# Antibody variants against a bacterial bleomycin resistance protein

Target, bleomycin resistance protein: MSLPKQRVIPALRITDDAVSKAYYVEKLGFSVEWEHRFEPHFPVFMSIHRDGMQIYLTQHKGDCEPGGLVHFVVEDVAALYEELQERGAFVCEAPNDELGFLCMTVQDPDGNKLRFMEPSPNHLSGN

Starting Fv, with heavy (HC) and light (LC) chains each numbered sequentially: VH: QVQLVQSGAEVKKPGSSVKVSCKASGGNFNDYAYHWVRQAPGQGLEYLGYILPLDDMVNYNEKFKGRVTITADKSTSTAYMELSSLRSEDTAVYYCARSTIFFIQGPEFYWGQGTMVTVSS VL: DVVMTQSPLSLPVTLGQPASISCRSSQSLVDSKGNTHLYWFQQRPGQSPRRLIYKASNRFSGVPDRFSGSGSGTDFTLKISRVEAEDVGVYYCMQGMHHPMTFGQGTKLEIK

In silico complex, binder last:
């Protein structure tokens, strides 16, 4: 078995766990891998994923503040945009070219931004 | 080695206040919930409230709301419980306890040695 | 407040015999994920309480396997398969589902 590649799992701050979970699952198409809340009235910490993209959502004030930003490199921004529009996600910046990438920006209920980007062919040529 | 070391016994007059400390060791202070529980002589356990220092979150038993204040000092790894307007029926051993708040830590629940508070005129 | 009712309140037991302590809550202790928020604590004479069981049936680390917890919903049981001299003390159930957390009255276990 080969060692897994090193990677980063970013965390985003949420406030209302039910509202945020519903948004990420229903509007953004993520699945909840696990959630942890030792007592029912404690803040929640959860892992969500889709299509190889993984992030954490945390209610703990000491982990981070609302209004975070994460970037995802995806295969097809245009297709994802159509999907997210059909799901009713809040796409605050429609797909556009930025610095050699086709990018769109989605916002969650706490003002966190998720940027989905697809490298342009010219930018990826590298030489 | 988890250890919760509480401040020493106190004798107080009715109407005064008492502040009990609970110094924690083992693990990161912010990664735990700190609970306060009391036990009057010959009686059972009664829950006062908790603090989650990581979240600046405090929750009180409504029976004591207005008289109990629970705080934490992250720099000294110490939780505090202050009870004001003391009455003779507040005579009890006061315990702090620590529990985990994160999945990866595994379950934990440890108690301090207790602090006797005697309220007498 | 959720009322936690233990029975019996006094439990004399012959050394080496089993013991069973009941705890009933006035409300369900099961959360939306199916976890049951019931604890058991042991308080030996003159000592602080110490942890035994979390989530109704799971032993904390270091707790002897003669202790077991069972039940769900509103009815719970702590069992000691073979009582030892060191088991003398008062046993408390506690619910962590509803605010404020509340304890049962305690069950005093004694060797007869």
């Amino acid at each position: 078995m080969s060692l897994p590649k090193q990677r980063v799992i970013p965390a985003l701050r949420i406030t209302d766990d039910a509202v945020s979970k519903a948004y990420y699952v229903e509007k953004l198409g993520f699945s909840v891998e696990w959630e942890h809340r030792f007592e029912p009235h404690f803040p929640v910490f959860m892992s969500i994923h889709r299509d190889g993209m993984q992030i954490y959502l945390t209610q703990h004030k000491g982990d981070c503040e609302p209004g975070g930003l994460v970037h995802f490199v995806v295969e097809d921004v245009a297709a994802l945009y159509e999907e997210l529009q059909e799901r009713g996600a809040f796409v605050c910046e429609a797909p556009n070219d930025e610095l050699g990438f086709l990018c769109m920006t989605v916002q969650d209920p706490d003002g966190n931004k998720l940027r989905f980007m697809e490298p342009s062919p010219n930018h990826l040529s590298g030489n | 080695q988890v250890q919760l070391v509480q401040s020493g016994a106190e004798v107080k007059k009715p109407g005064s206040s008492v502040k009990v400390s609970c110094k924690a060791s083992g693990g990161n202070f912010n990664d735990y919930a700190y609970h306060w529980v009391r036990q009057a002589p010959g009686q059972g356990l009664e829950y006062l409230g908790y603090i989650l220092p990581l979240d600046d979150m405090v929750n009180y038993n409504e029976k004591f709301k207005g008289r109990v204040t629970i705080t934490a000092d992250k720099s000294t790894s110490t939780a505090y419980m202050e009870l004001s307007s003391l009455r003779s029926e507040d005579t009890a051993v006061y315990y702090c306890a620590r529990s985990t708040i994160f999945f990866i830590q595994g379950p934990e629940f440890y108690w301090g040695q207790g602090t006797m508070v005697t309220v007498s005129s | 407040d959720v009322v936690m009712t233990q029975s019996p309140l006094s439990l004399p037991v012959t050394l080496g015999q089993p013991a069973s302590i009941s705890c009933r809550s006035s409300q369900s202790l099961v959360d939306s994920k199916g976890n049951t928020h019931l604890y058991w604590f042991q308080q030996r004479p003159g000592q602080s309480p110490r942890r035994l069981i979390y989530k109704a049936s799971n032993r904390f680390s270091g707790v002897p396997d003669r202790f077991s917890g069972s039940g769900s919903g509103t009815d719970f049981t702590l069992k000691i398969s073979r009582v030892e001299a060191e088991d003398v003390g008062v046993y408390y159930c506690m619910q962590g589902m509803h605010h404020p957390m509340t304890f049962g009255q305690g069950t005093k276990l004694e060797i007869k």

All structures and binding effects here are model predictions, and experiments might show otherwise.

Variant 1. Following HC F103P, the complex was predicted to be about equally stable, so the starting design remained the baseline. In CDR-H3, the phenylalanine had packed against target H36 and hydrogen-bonded to it through the backbone. Proline kept only the packing, and HC M57 lost contact with target P43, apparently at little net cost.

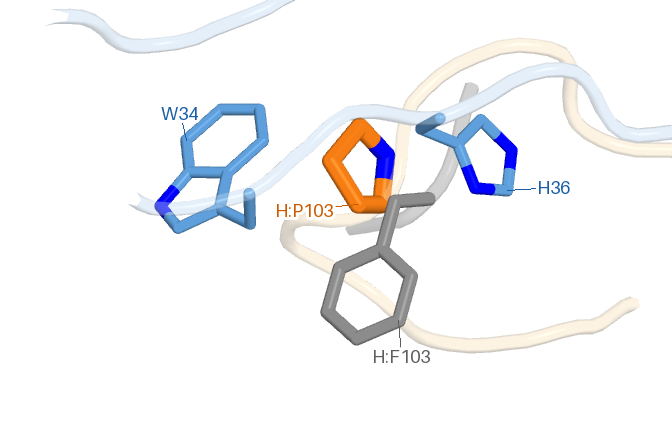
HC F103P beside target W34 and H36, with the old side chain gray, the new one orange and target residues blue. Here and below, any dashes link polar atoms that lie close in one sampled model; the text goes by what most predictions agree on, which may be fewer bonds.

Variant 2. Per the model, LC G96S probably enhanced recognition greatly, and it entered the baseline. This CDR-L3 glycine had only grazed target E39, P40 and H41. Serine hydrogen-bonded to target E39, while LC K55 gained packing against target F38. A small hydroxyl group plausibly supplied a partner for the carboxylate without crowding it.

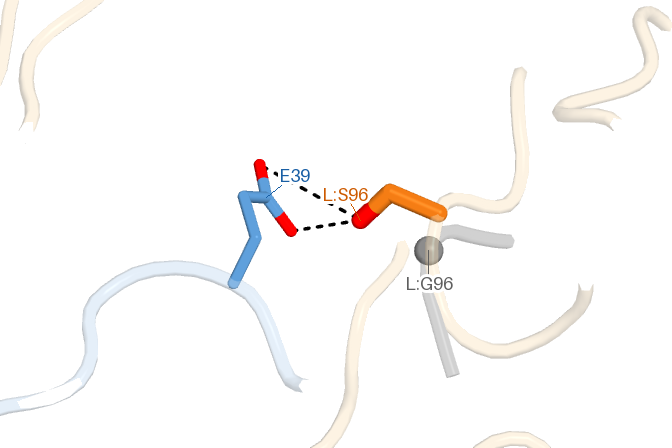
LC G96S with target E39.

Variant 3. Combining HC I101Y, HC F102W and LC S96I was computed to be highly unfavorable, and the baseline stood. Previously, HC I101 had made a backbone hydrogen bond to target H36, HC F102 had rested against target H60, and LC S96 had bonded to target E39. The variant could not be placed reliably on the target, leaving no new contacts to interpret.

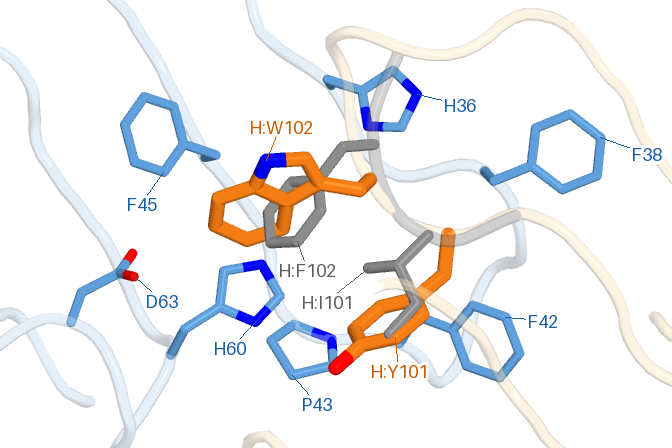
HC I101Y and F102W with target H36, F38, F42, P43, F45, H60 and D63.

Variant 4. The variant with HC D56Y, LC Y39F and LC S96R showed much poorer predicted binding and was dropped. HC Y56 gained packing against target K61, and LC R96 replaced serine's hydrogen bond with a salt bridge to target E39. However, LC F39, lacking tyrosine's hydroxyl, lost its hold on that glutamate, and HC P107 and LC K55 left target F38. Disruption around these adjacent target residues may have outweighed the gains.

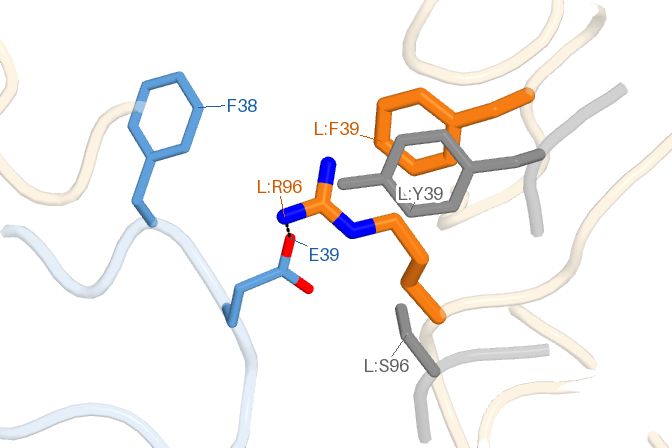
LC S96R and Y39F with target F38 and E39.

Variant 5. There was reason to expect that HC I104F with LC H99L made binding stronger, and both were carried forward. Neither residue at HC 104 touched the target steadily, and LC L99 packed against target H41 as histidine had. The benefit may have been indirect: HC F103 now met the aromatic target residues W34, F45 and Y56, although LC K33 lost packing against target E35.

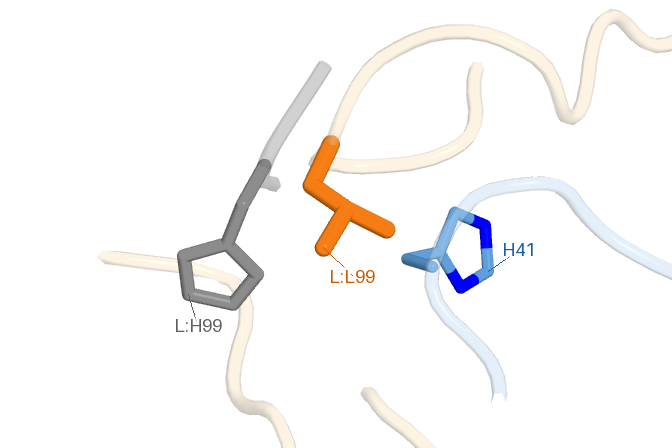
LC H99L with target H41.

Variant 6. Following LC Y39N, S96K and L99V, the modelled complex was far less stable, and none was kept. LC K96 formed a salt bridge with target E39, but the shorter LC N39 lost tyrosine's hydrogen bond and packing there. LC V99 still touched target H41, while HC F103 lost target Y56. Again, an added charge pair seemed a poor substitute for the glutamate's existing partners.

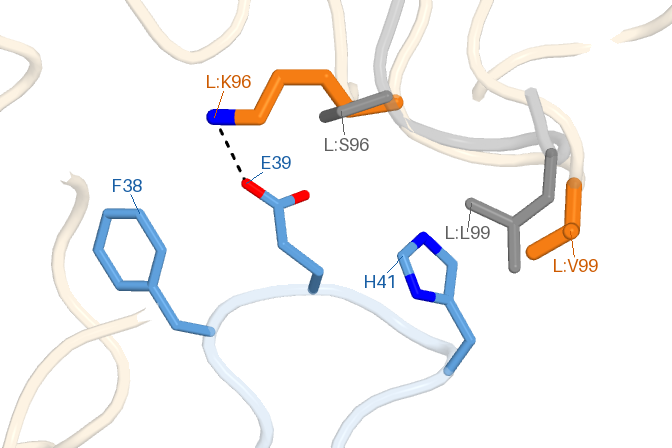
LC S96K and L99V with target F38, E39 and H41.

Variant 7. HC F103A probably impaired recognition, according to the model, so the baseline was retained. Phenylalanine had covered target W34, H36, F45 and Y56, whereas alanine reached only H36 and lost the backbone hydrogen bond to it. New contacts from HC I101 and F104 apparently could not offset the reduced coverage of this aromatic patch.

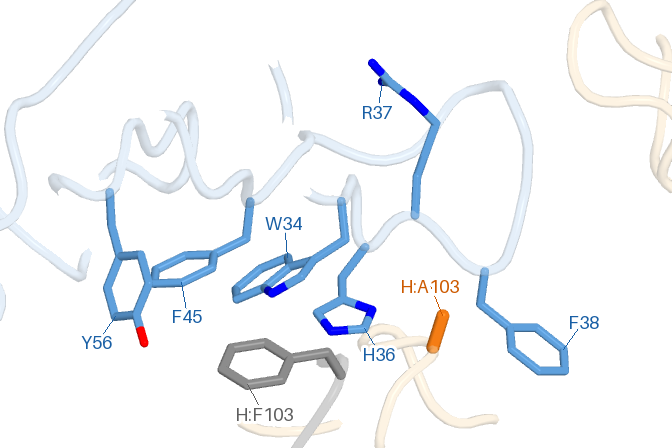
HC F103A with target W34, H36, R37, F38, F45 and Y56.

Variant 8. Together, HC I101N, F102K and F103P were predicted to be favorable, and they joined the baseline. HC N101 gave up isoleucine's packing against target F42, and HC P103 retained only target H36 and F45 from the aromatic patch. HC K102 lost target F45 but stayed against H60 and formed a salt bridge with target D63. Nearby, HC D56 paired with target K61. These charge pairs may have outweighed the lost packing and hydrogen bonds, though no mutation could be credited alone.

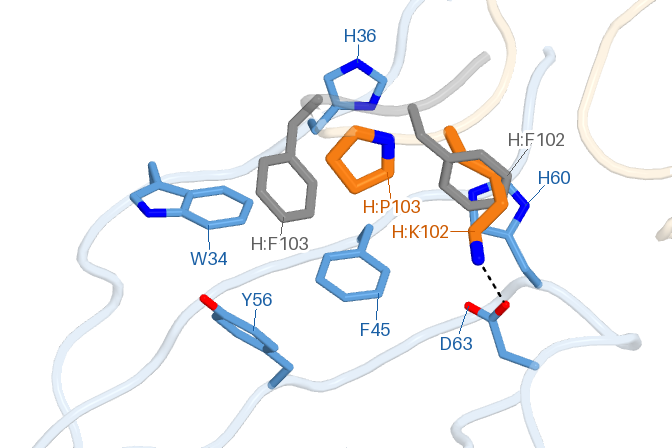
HC F103P and F102K with target W34, H36, F45, Y56, H60 and D63.

Variant 9. The variant carrying HC D56E and N101P showed poorer computed binding and was set aside. HC E56 kept the salt bridge to target K61 but not the packing. HC P101 packed against target F42 and H60, which asparagine had only brushed. Meanwhile, HC L54 lost its backbone hydrogen bond with target G62, and HC L54 and D55 stopped packing against target H60, suggesting that CDR-H2 was less well seated.

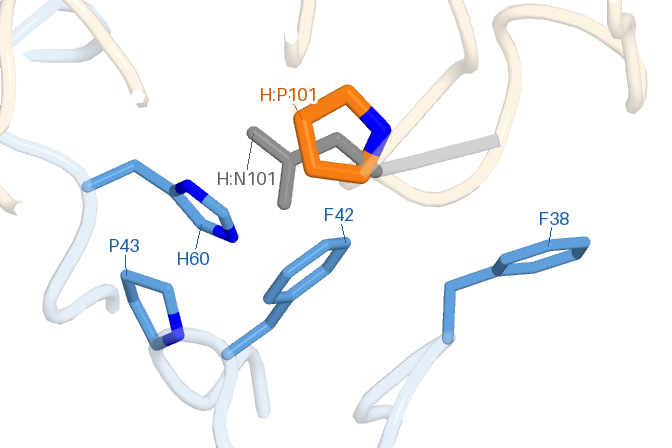
HC N101P with target F38, F42, P43 and H60.

Variant 10. LC S96H was expected to make binding weaker, so serine stayed. Histidine lay against target E39 without reproducing serine's hydrogen bond, and LC Y39 lost its packing on the same glutamate. The ring was probably too bulky to preserve that arrangement.

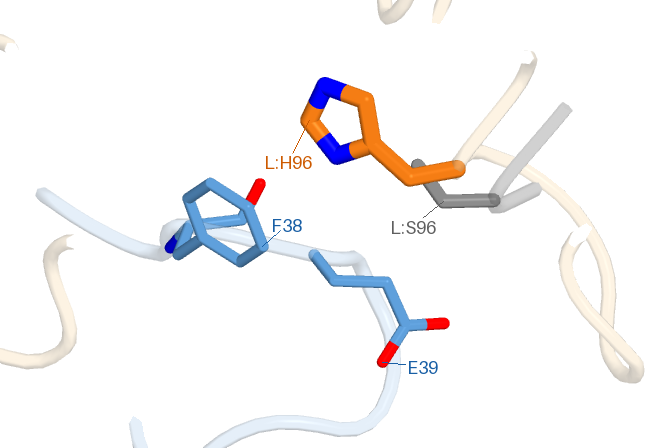
LC S96H with target F38 and E39.

Variant 11. Following HC L52W and L54K, the complex was predicted to be far less stable, and both leucines were retained. The new CDR-H2 residues kept the old contacts, with HC W52 adding target H60 and HC K54 a salt bridge to target D63. Elsewhere, HC Y50 gained bonds to target H41, while HC D55, D56 and K102 each lost packing. Crowding was possible, but these contacts did not explain so large a decline.

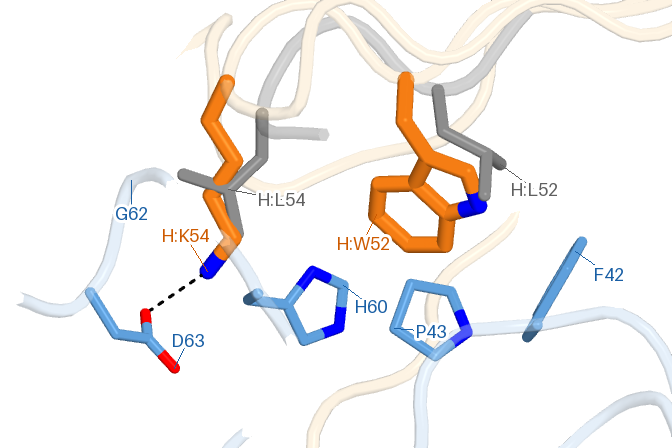
HC L54K and L52W with target F42, P43, H60, G62 and D63.

Variant 12. Per the model, LC S96R alone probably impaired recognition, and it was not adopted. Arginine exchanged serine's hydrogen bond for packing and a salt bridge with target E39, and added a backbone hydrogen bond to target H41. As with histidine, LC Y39 lost its packing against target E39. Size appeared to matter more here than complementary charge.

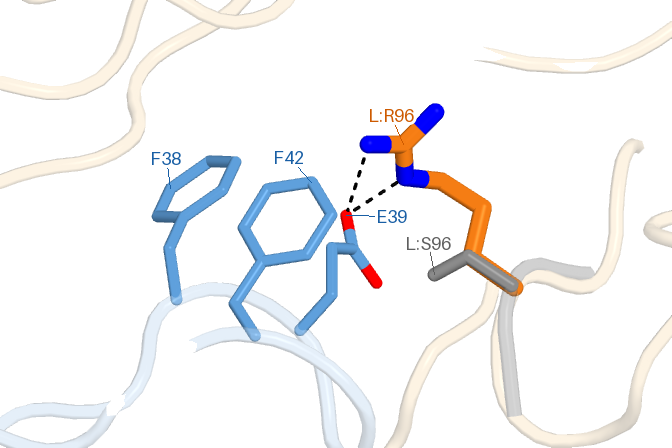
LC S96R with target F38, E39 and F42.

Variant 13. Pairing HC N101R with K102Q was computed to be strongly unfavorable, leaving the baseline unchanged. HC R101 gained packing against target F42 and a hydrogen bond to target H60, but neutral HC Q102 lost the salt bridge to target D63. HC L54 also lost its packing on target H60 and its backbone bond with target G62. Either disruption could have contributed.

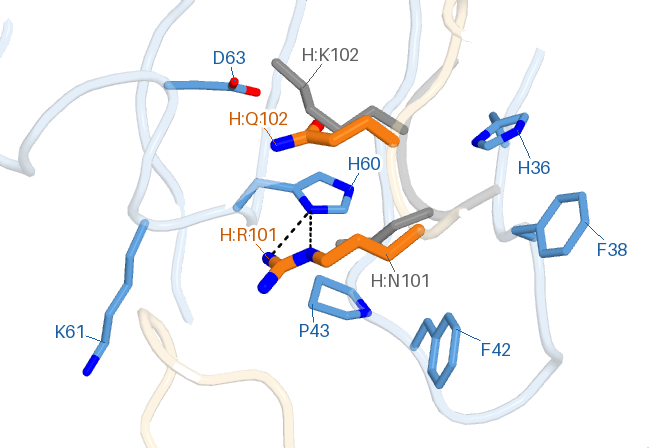
HC N101R and K102Q with target H36, F38, F42, P43, H60, K61 and D63.

Variant 14. The HC D56Y variant showed essentially unchanged predicted binding and was not carried forward. Aspartate had offered target K61 both packing and a salt bridge, while tyrosine offered packing alone. That charge pair therefore seemed dispensable, perhaps because a ring could lie along the lysine's hydrocarbon stem.

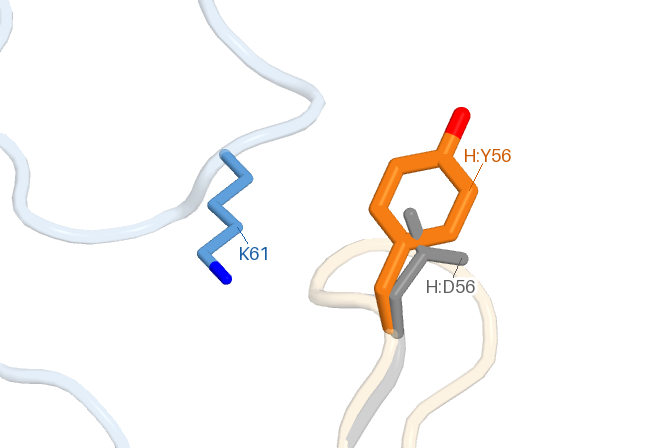
HC D56Y with target K61.

Variant 15. There was reason to expect that LC Y39K made binding neither appreciably stronger nor weaker, so tyrosine remained. Lysine replaced this CDR-L1 residue's hydrogen bond and packing at target E39 with a salt bridge, and both it and HC S99 gained contact with target F38. Unlike phenylalanine or asparagine, it still gave the glutamate a polar partner, which may explain the tolerance.

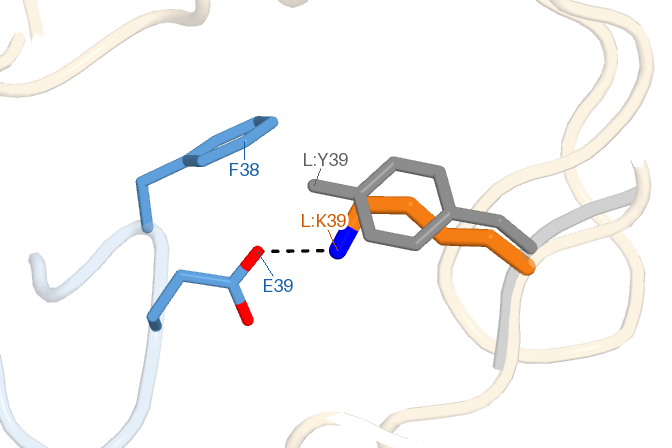
LC Y39K with target F38 and E39.

Variant 16. Following LC M101S, the modelled complex was about as stable as before, and the baseline held. Methionine had leaned against target E39, whereas serine made no lasting target contact. LC H37 regained a hydrogen bond to that glutamate, possibly compensating.

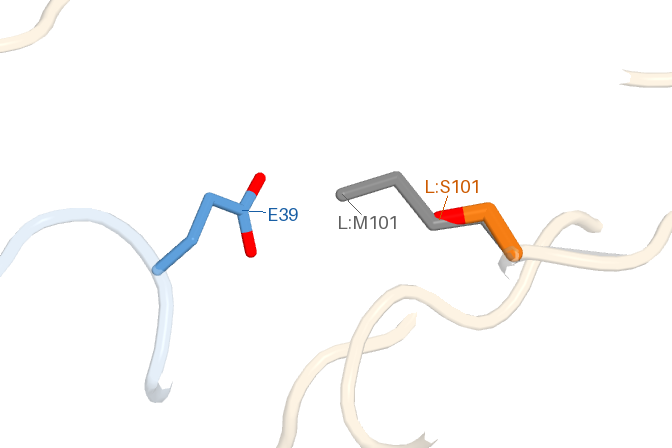
LC M101S with target E39.

The best design was variant 8, predicted to bind far better than the start. It carried HC I101N, F102K, F103P and I104F, together with LC G96S and H99L.

Final sequence: VH: QVQLVQSGAEVKKPGSSVKVSCKASGGNFNDYAYHWVRQAPGQGLEYLGYILPLDDMVNYNEKFKGRVTITADKSTSTAYMELSSLRSEDTAVYYCARSTNKPFQGPEFYWGQGTMVTVSS VL: DVVMTQSPLSLPVTLGQPASISCRSSQSLVDSKGNTHLYWFQQRPGQSPRRLIYKASNRFSGVPDRFSGSGSGTDFTLKISRVEAEDVGVYYCMQSMHLPMTFGQGTKLEIK

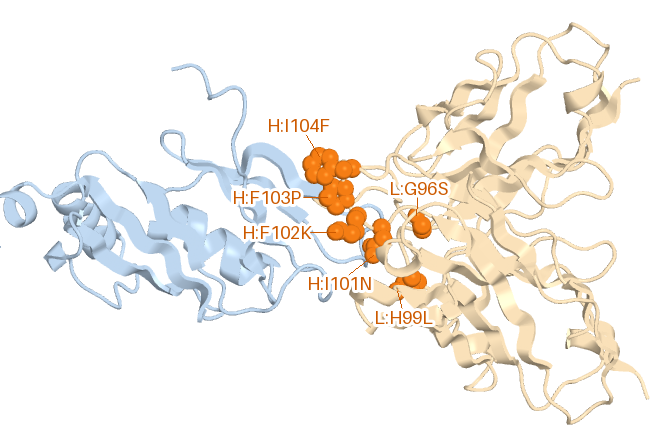
The final complex, with the target pale blue, the binder pale orange and side chains that differ from the start as orange spheres.

Around target E39, the predictions favored well-fitted polar partners. The clearest preference was for a small hydrogen-bonding serine at LC 96, supported at LC 39 by a donor long enough to reach, either tyrosine or lysine. Next door, target P40, H41, F42 and P43 were covered mainly by hydrophobic or aromatic side chains: LC M97 and L99, and HC A33, Y50, L52 and M57.

Along the target loop from H60 to D63, the favored arrangement kept the backbone bond of HC L54, the hydrogen bonds of HC D55 and a positive lysine at HC 102. Nonpolar HC P103 and F104 covered target W34, H36 and F45, although the CDR-H3 gains came only in combinations. HC 56 and LC 101 each tolerated a substitution. The predictions argued against bulky residues at LC 96, alanine at HC 103, enlarging HC 52 and 54 together, and adding a salt bridge at the expense of neighboring contacts.